# Substitutions in a minibinder against selenoprotein W

The target is selenoprotein W from Euplotes crassus, and the binder is an 86-residue miniprotein.

Target sequence: MDSTTKGHIVVNYCGGCGYLPKARYVQEAVENRFPGDFSFDLKADVGKTGRLEVTVFVGDDTEGKLVHSKDKGQGFVKDSNVDSVLDSIAALLE

Starting binder: HFNFYNANLSKEEIAIVYNYFVDRIRYLLIEKGLASEETIREIEKWMRENPDYVVEQGMSVAEMKDMMRDILAEYDPKLVAVVDEL

A model of the two together, with the target as the first chain:
């Protein structure tokens, strides 16, 4: 995993809810749009949190930018909304 | 038939039991006519993408069933009841 490219993405997800494939979908979509630009950490929550949360750390930033949150009512990242998430990430790189 | 409802399954047994449950859920959804063919395919695909996590965590039968209920509820809360027939 190359942590020195343009940034790092953390996906916090409810593994016990079966959300690992949903977290993988985010990684695959980002890697397709921004090949080689990000390192990833898919972090399963302890317990049944019900969440799926995508945080982007640009460059050496220690404060992440939350670009998608199921907790805030945005649901899963899926075909219908993935371009909006990817556009938010692109805006952070500008 | 070995009683796999006890908590002490090996990782190989966990994978076998989990995939058996996915097969059973697919069958029940089809047999009862509870969802469209496309929806059943989506549910099966999602569930079959989880075995690595299920095995890595050493999930009990109860935990597998709770995960399956959560997945089914994302499509229709009424589907959750099929888990009771596993």
């Amino acid at each position: 995993m190359d942590s020195t490219t343009k940034g790092h993405i953390v996906v916090n997800y409810c593994g016990g809810c079966g959300y690992l494939p949903k977290a993988r979908y985010v990684q695959e979509a980002v890697e397709n749009r921004f090949p080689g630009d990000f390192s990833f950490d898919l972090k399963a929550d302890v317990g049944k949190t019900g969440r799926l949360e995508v945080t982007v750390f640009v460059g050496d930033d220690t404060e992440g930018k939350l670009v998608h949150s199921k907790d805030k009512g945005q649901g899963f990242v899926k075909d219908s909304n993935v371009d909006s998430v990817l556009d938010s990430i692109a805006a952070l790189l500008e | 038939h070995f009683n796999f409802y006890n908590a002490n399954l090996s990782k190989e047994e966990i994978a076998i039991v989990y995939n058996y449950f996915v097969d059973r859920i697919r069958y029940l959804l089809i047999e009862k006519g509870l969802a469209s063919e496309e929806t059943i395919r989506e549910i099966e695909k999602w569930m079959r993408e989880n075995p690595d996590y299920v095995v890595e965590q050493g999930m009990s039968v109860a935990e597998m069933k709770d995960m399956m209920r959560d997945i089914l509820a994302e499509y229709d809360p009424k589907l959750v009841a099929v888990v009771d027939e596993l």

The site centers on the target's glycine-rich helical stretch G15 to P21, with K22, R24 and F76 nearby. The binder meets it with W46, E49, N50, D52 and Y53 from helix 2, and M67, D70 and E74 from helix 3. All structures and binding effects here are computed, not measured.

## 1. D52->E + D70->N

This mutant is predicted to strengthen binding and becomes the running best. Binder E52 keeps the salt bridge to target R24 with a longer side chain. N70 gives up aspartate's salt bridge to target K48 but hydrogen-bonds to the backbone of target C17. An amide can donate a hydrogen bond where a carboxylate cannot, which may suit this exposed backbone, though neither substitution is tested alone.

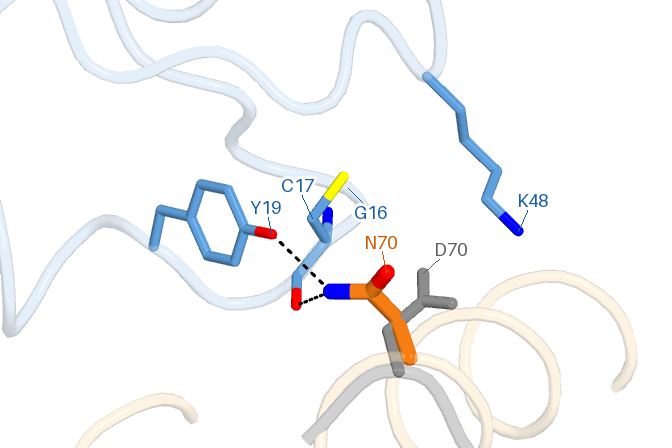
D70->N near target G16, C17, Y19 and K48, with the old side chain gray, the new one orange and target residues blue. The close-ups each come from a single predicted structure, whose polar contacts are dashed; only those that persist from model to model count as bonds in the text.

## 2. E49->Y + M67->I

The pair ranks far lower than the running best. Binder Y49 rests against target P21, as glutamate did. M67 touched target G16 and G18, whereas I67 reaches only G18, so a shorter, branched side chain may follow this glycine surface poorly. Binder E74 also loses the hydrogen bond to target Y19 and salt bridge to target K70 that it makes in the running best.

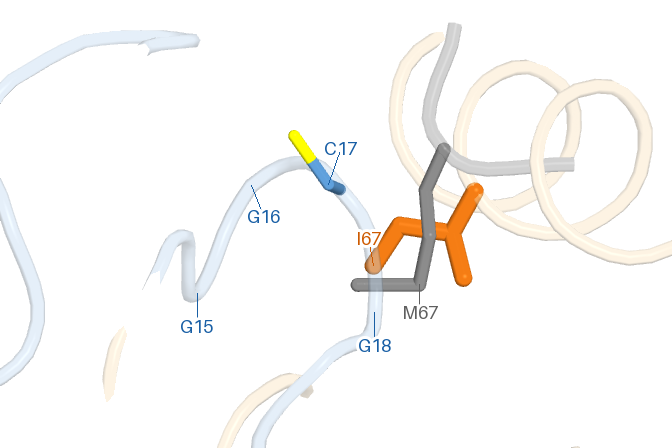
M67->I beside target G15, G16, C17 and G18.

## 3. E49->Y + Y53->D

These substitutions are predicted to be very harmful. Binder Y49 again meets target P21. Y53 lay against target G15 and L20; D53 keeps L20 and hydrogen-bonds to target Y13, but leaves G15. A small charged group is probably a poor replacement for a ring covering backbone. Binder E74 again loses both polar links.

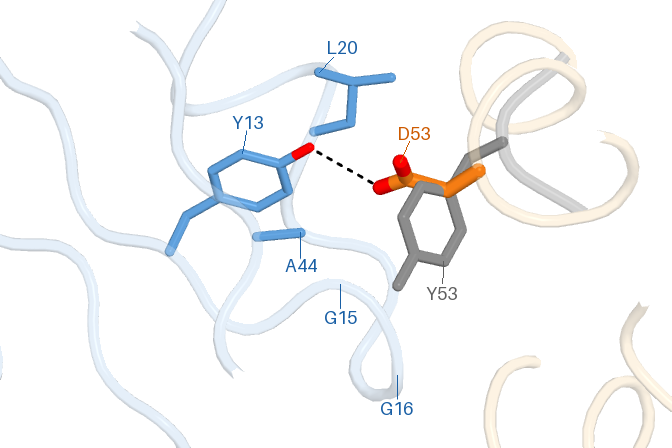
D53 replacing Y53 near target Y13, G15, G16 and L20.

## 4. N50->D + E74->H

Affinity is expected to fall sharply, and the mutant has no reliable docked arrangement. Binder N50 sat against target G18 and P21, where aspartate would bring a charge with no obvious partner. H74 removes the acid that paired with target K70. Either could be responsible.

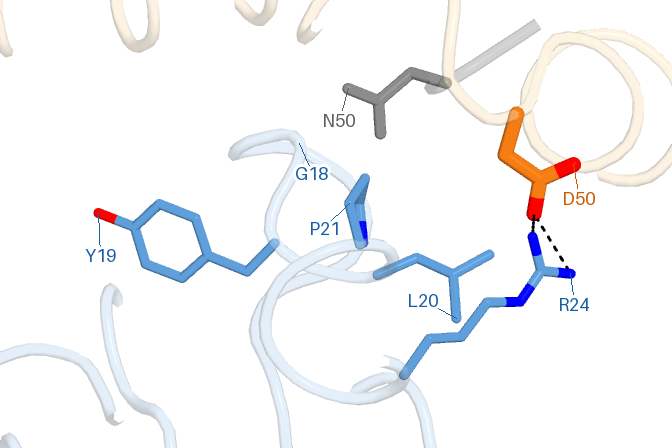
N50->D alongside target G18, Y19, L20 and P21.

## 5. E37->P + M67->F + N70->D

This mutant ranks much lower, and its position on the target is uncertain. Binder E37 had no stable contact, but proline could disrupt helix 2. F67 sets a rigid ring where methionine met target G16 and G18, and D70 removes the amide that bonded to target C17.

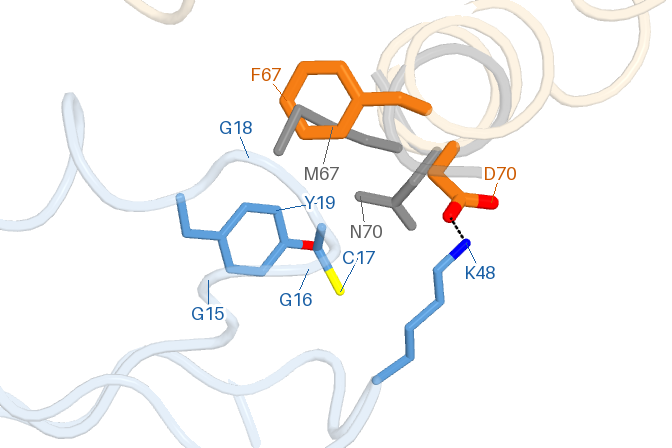
M67->F + N70->D around target G16, C17, G18 and K48.

## 6. D66->E + M67->F

Predicted binding weakens greatly, again without a dependable complex. Binder D66 only grazed target K48, and glutamate preserves its charge. That makes F67 the likelier cause, perhaps because a ring cannot adapt to target G16 and G18 as flexible methionine does.

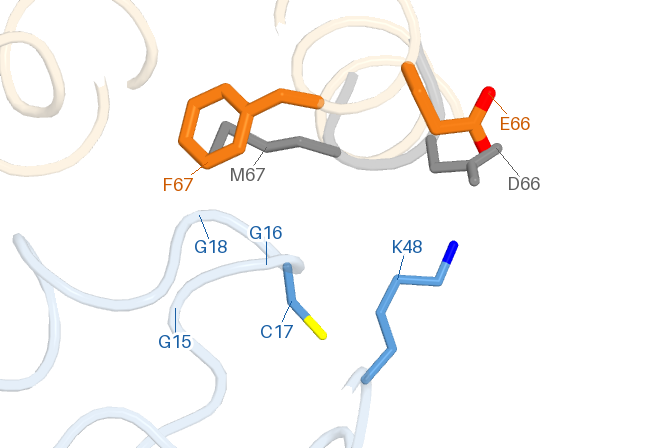
D66->E + M67->F with target G16, C17, G18 and K48.

## 7. E49->Q + I71->L

The combination is predicted to be strongly harmful. Binder Q49 stays against target P21. I71 brushed target C17 and G18, while L71 brushes only C17. Binder W46 and M67 gain contacts, but N70 loses its hydrogen bond to the target C17 backbone. That loss may matter, although these small shifts do not fully explain the drop.

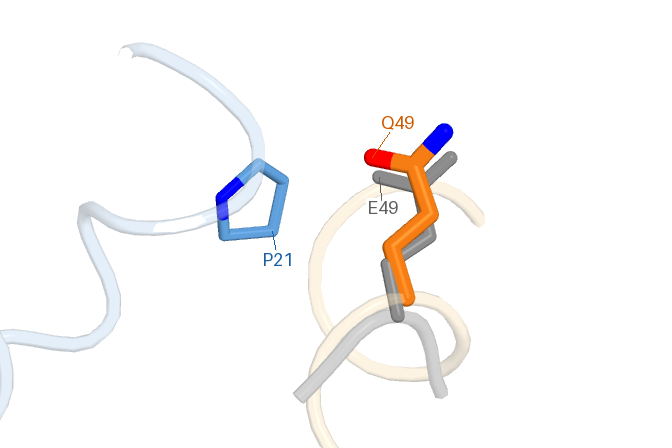
E49->Q next to target P21.

## 8. N50->S + Y53->E

This pair is expected to reduce affinity substantially. Binder S50 scarcely reaches target G18 and P21, which asparagine covered. E53 hydrogen-bonds to target Y13 and keeps G15 but loses L20, and binder E74 loses its salt bridge. As in mutant 3, a bond to Y13 does not appear to make up for lost surface contact.

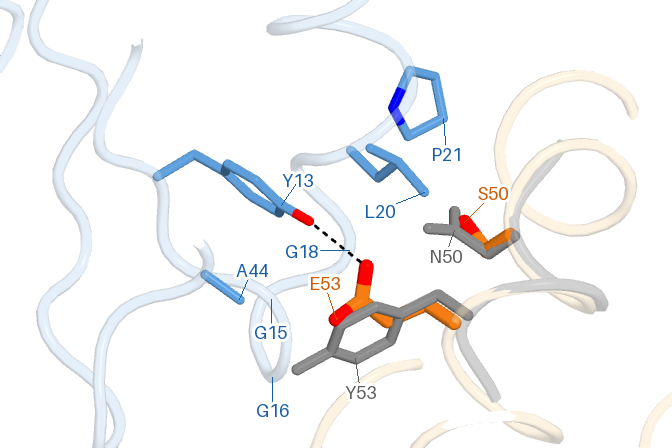
N50->S + Y53->E near target Y13, G15, G18, L20 and P21.

## 9. E52->M + E74->F

The mutant ranks well below the running best and cannot be placed reliably. Binder E52 and E74 formed salt bridges with target R24 and K70, respectively. Hydrophobic replacements can make neither, which plausibly leaves the edges of the interface less well held.

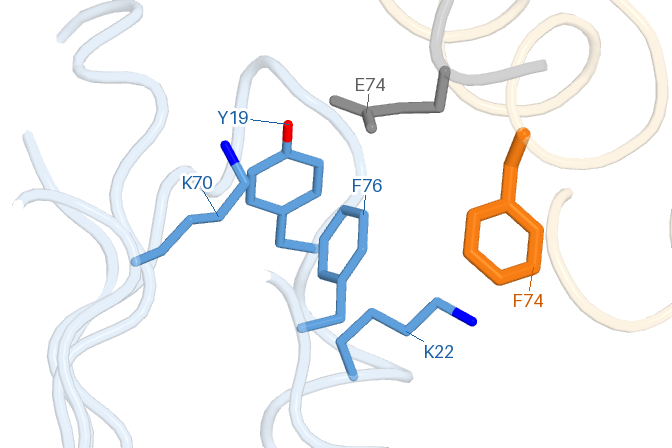
E74->F among target Y19, K22, K70 and F76.

## 10. N50->Y + E52->Q + E74->M

Together these are predicted to weaken binding severely, leaving the binding mode unresolved. Binder Y50 may be too large for asparagine's place against target G18 and P21. Q52 and M74 also remove the charges facing target R24 and K70.

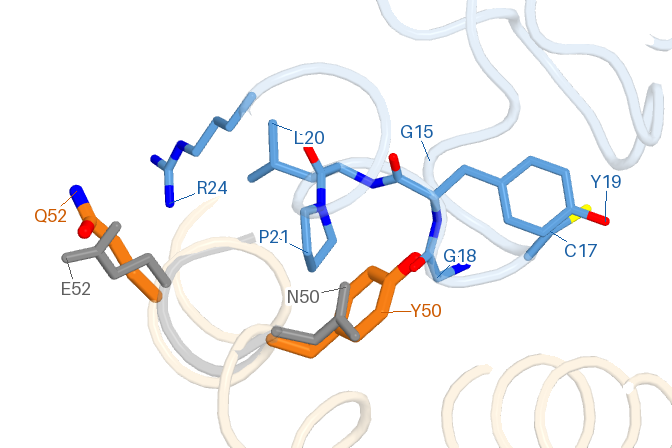
N50->Y + E52->Q, overlaid on the earlier design's pose, near target G18, P21 and R24.

## 11. Y53->T + I71->K + E74->A

A large loss of affinity is expected, and no trustworthy complex emerges. Binder T53 is probably too short to cover target G15 and L20 as tyrosine did. K71 brings a charge to a position bordering target C17 and G18, and A74 cannot make glutamate's polar links.

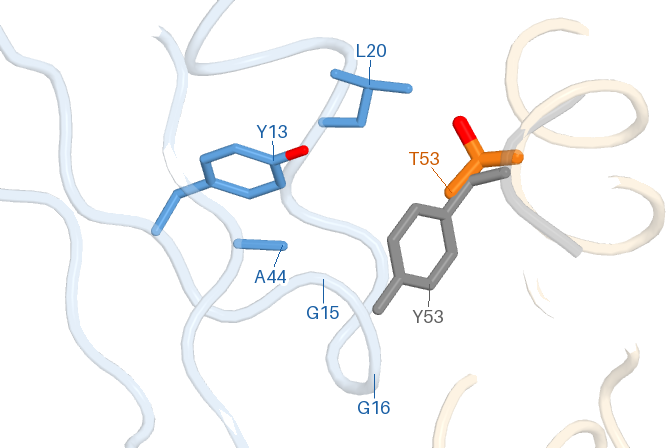
Y53->T, overlaid on the earlier design's pose, near target Y13, G15, G16 and L20.

## 12. E31->R + E49->G + E63->Q

This mutant ranks far higher and becomes the running best. Binder positions 31 and 63 make no stable target contact before or after. E49 pressed against target P21, whereas G49 only skims L20, P21 and R24. Binder W46 now reaches P21, Y53 adds contact and a backbone hydrogen bond with target G16, and N50 hydrogen-bonds to the target G18 backbone.

Removing the side chain at 49 may let helix 2 settle closer, though the accompanying substitutions also make the binder less negative and could contribute. Binder E74 loses its links to target Y19 and K70, so these appear dispensable.

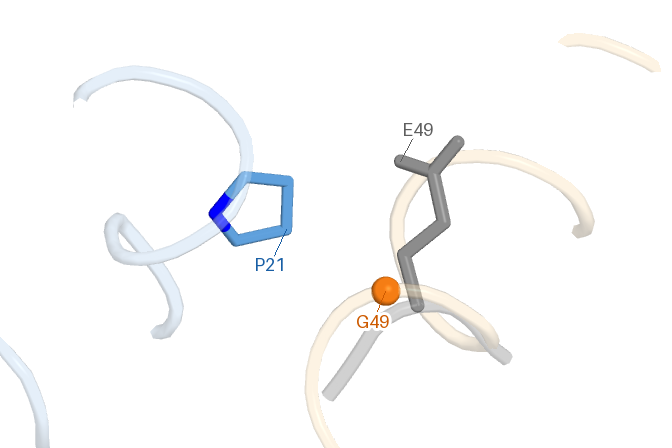
E49->G facing target P21.

## 13. G49->W + N50->M + Y53->S

The set is predicted to be highly harmful, with no well-defined docking. Binder W49 adds bulk opposite target P21. M50 lacks asparagine's hydrogen-bonding amide at target G18, and S53 removes the ring that covered target G15, G16 and A44.

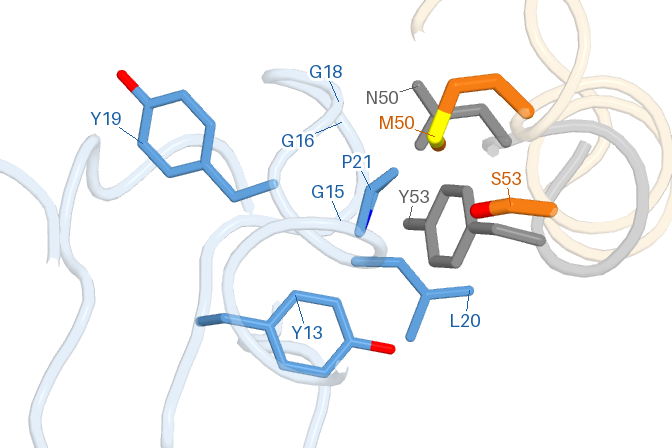
N50->M + Y53->S along target G15, G16, G18 and P21.

## 14. G49->F + E52->D

Binding is predicted to weaken markedly. Binder F49 makes fuller contact with target P21 than glycine did, and D52 retains the salt bridge to target R24. The contacts alone do not explain the drop; the ring may hold helix 2 away, or the shorter acid may fit less well.

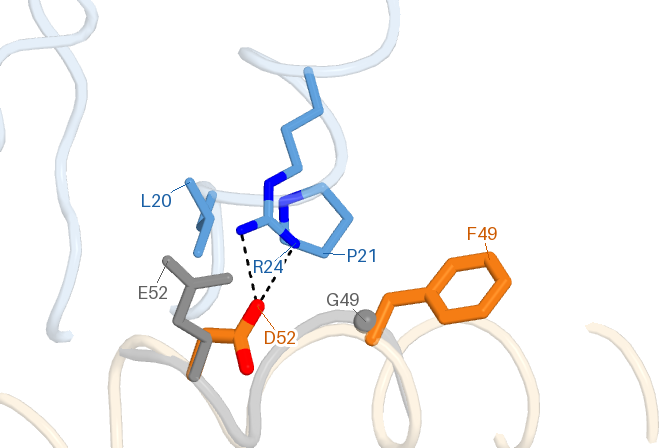
G49->F + E52->D beside target L20, P21 and R24.

## 15. N50->L + Y53->M + M67->L

This mutant ranks much lower. Binder L50 still touches target G18 and P21 but cannot form asparagine's hydrogen bond. M53 only grazes target G15, losing G16 and A44, and L67 sits more loosely over target G16 to G18. Binder E52 loses its salt bridge, while W46 and E74 gain contacts. Hydrophobicity alone seems insufficient for this backbone-rich surface.

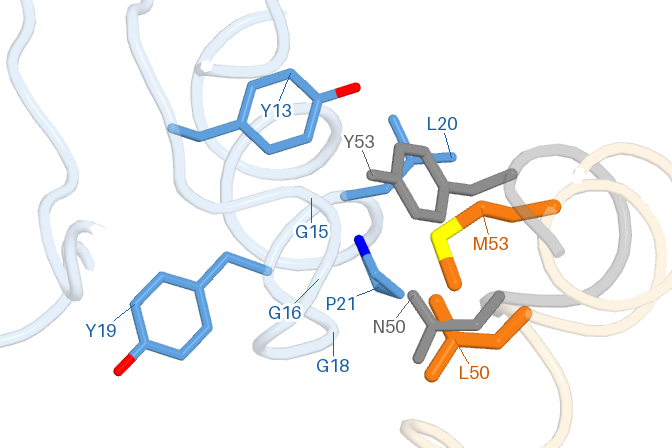
N50->L + Y53->M near target G15, G16, G18 and P21.

## 16. G49->P + E52->Q

The pair is expected to reduce affinity greatly. Binder P49 leans on target P21, but proline may distort helix 2, and Y53 loses its packing against target G16. Q52 exchanges the salt bridge to target R24 for a hydrogen bond, probably a weaker link.

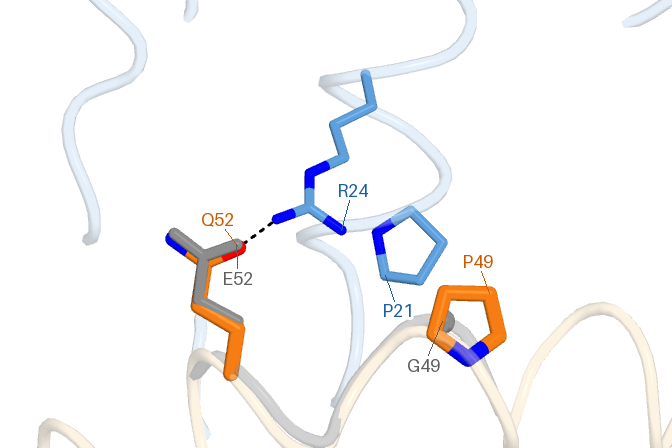
G49->P + E52->Q opposite target P21 and R24.

## 17. E52->K + N70->H + I71->L

These substitutions rank far below the running best. Binder K52 places a positive charge close to target R24, likely turning attraction into repulsion. H70 still touches target C17 but trades the backbone hydrogen bond for one to target Y19, and L71 again slips away from target G18. Binder E74 regains both polar links without rescuing the mutant.

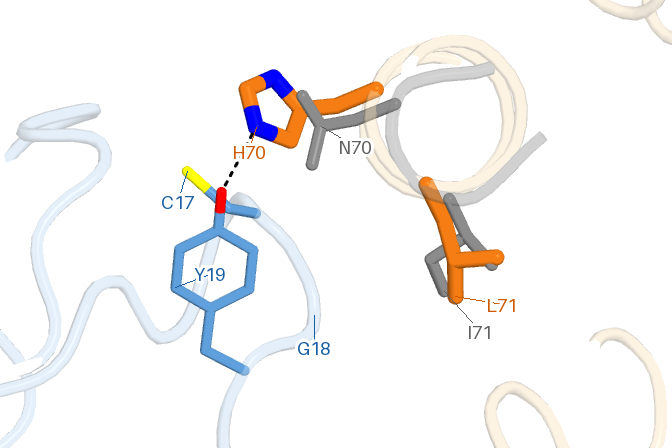
N70->H + I71->L near target C17, G18 and Y19.

## 18. G49->D + N50->F + M67->L

The predicted effect is strongly harmful, and the binder has no reliable placement. Binder D49 returns an acid opposite target P21, F50 replaces the amide bonded to target G18 with a bulky ring, and L67 shortens the reach toward target G16. Their separate effects are unknown.

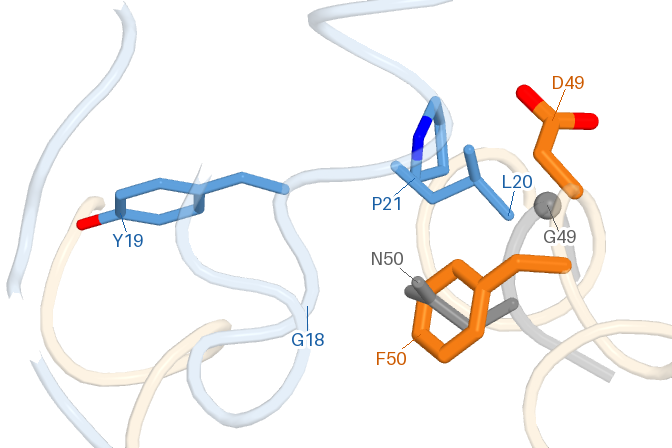
G49->D + N50->F around target G18, Y19, L20 and P21.

## Final design and target preferences

The best design is mutant 12, carrying E31->R + E49->G + D52->E + E63->Q + D70->N. It ranks far higher than the start, and its interface is predicted with confidence.

Final binder: HFNFYNANLSKEEIAIVYNYFVDRIRYLLIRKGLASEETIREIEKWMRGNPEYVVEQGMSVAQMKDMMRNILAEYDPKLVAVVDEL

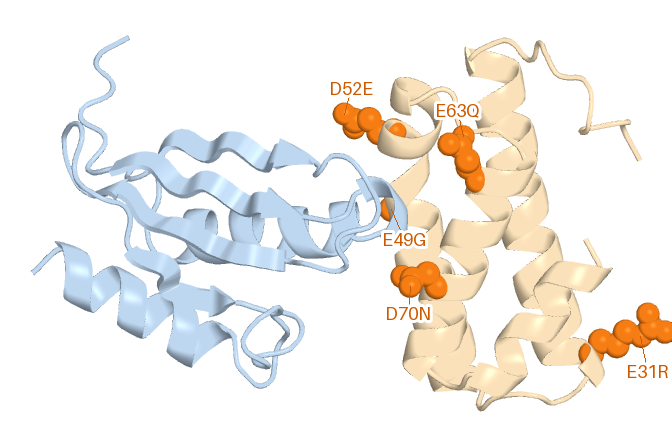
The whole final complex, with the target pale blue, the binder pale orange and side chains that differ from the start as orange spheres.

The predictions favor a close fit to the target's exposed backbone from G15 to G18, although every mutant combines substitutions, so individual preferences are inferences. Binder W46, never varied, hydrogen-bonds to the target G18 backbone and contacts Y19, P21, K22 and F76. Small amides at binder 50 and 70 supply hydrogen bonds to the backbone of target G18 and C17. Tyrosine at 53 covers target G15, G16 and A44, and flexible methionine at 67 lies across G16 and G18.

Around this core, the predictions favor glycine at binder 49, opposite target P21, and an acid at 52, preferably glutamate, to pair with target R24. Binder E74 rests against target F76; its polar links come and go, but every mutant replacing it ranks lower, as does every mutant replacing I71. The substitutions to avoid are bulk or proline at 49, hydrophobic or acidic residues at 50, loss of the ring at 53, branched or aromatic residues at 67, and a neutral or positive side chain at 52.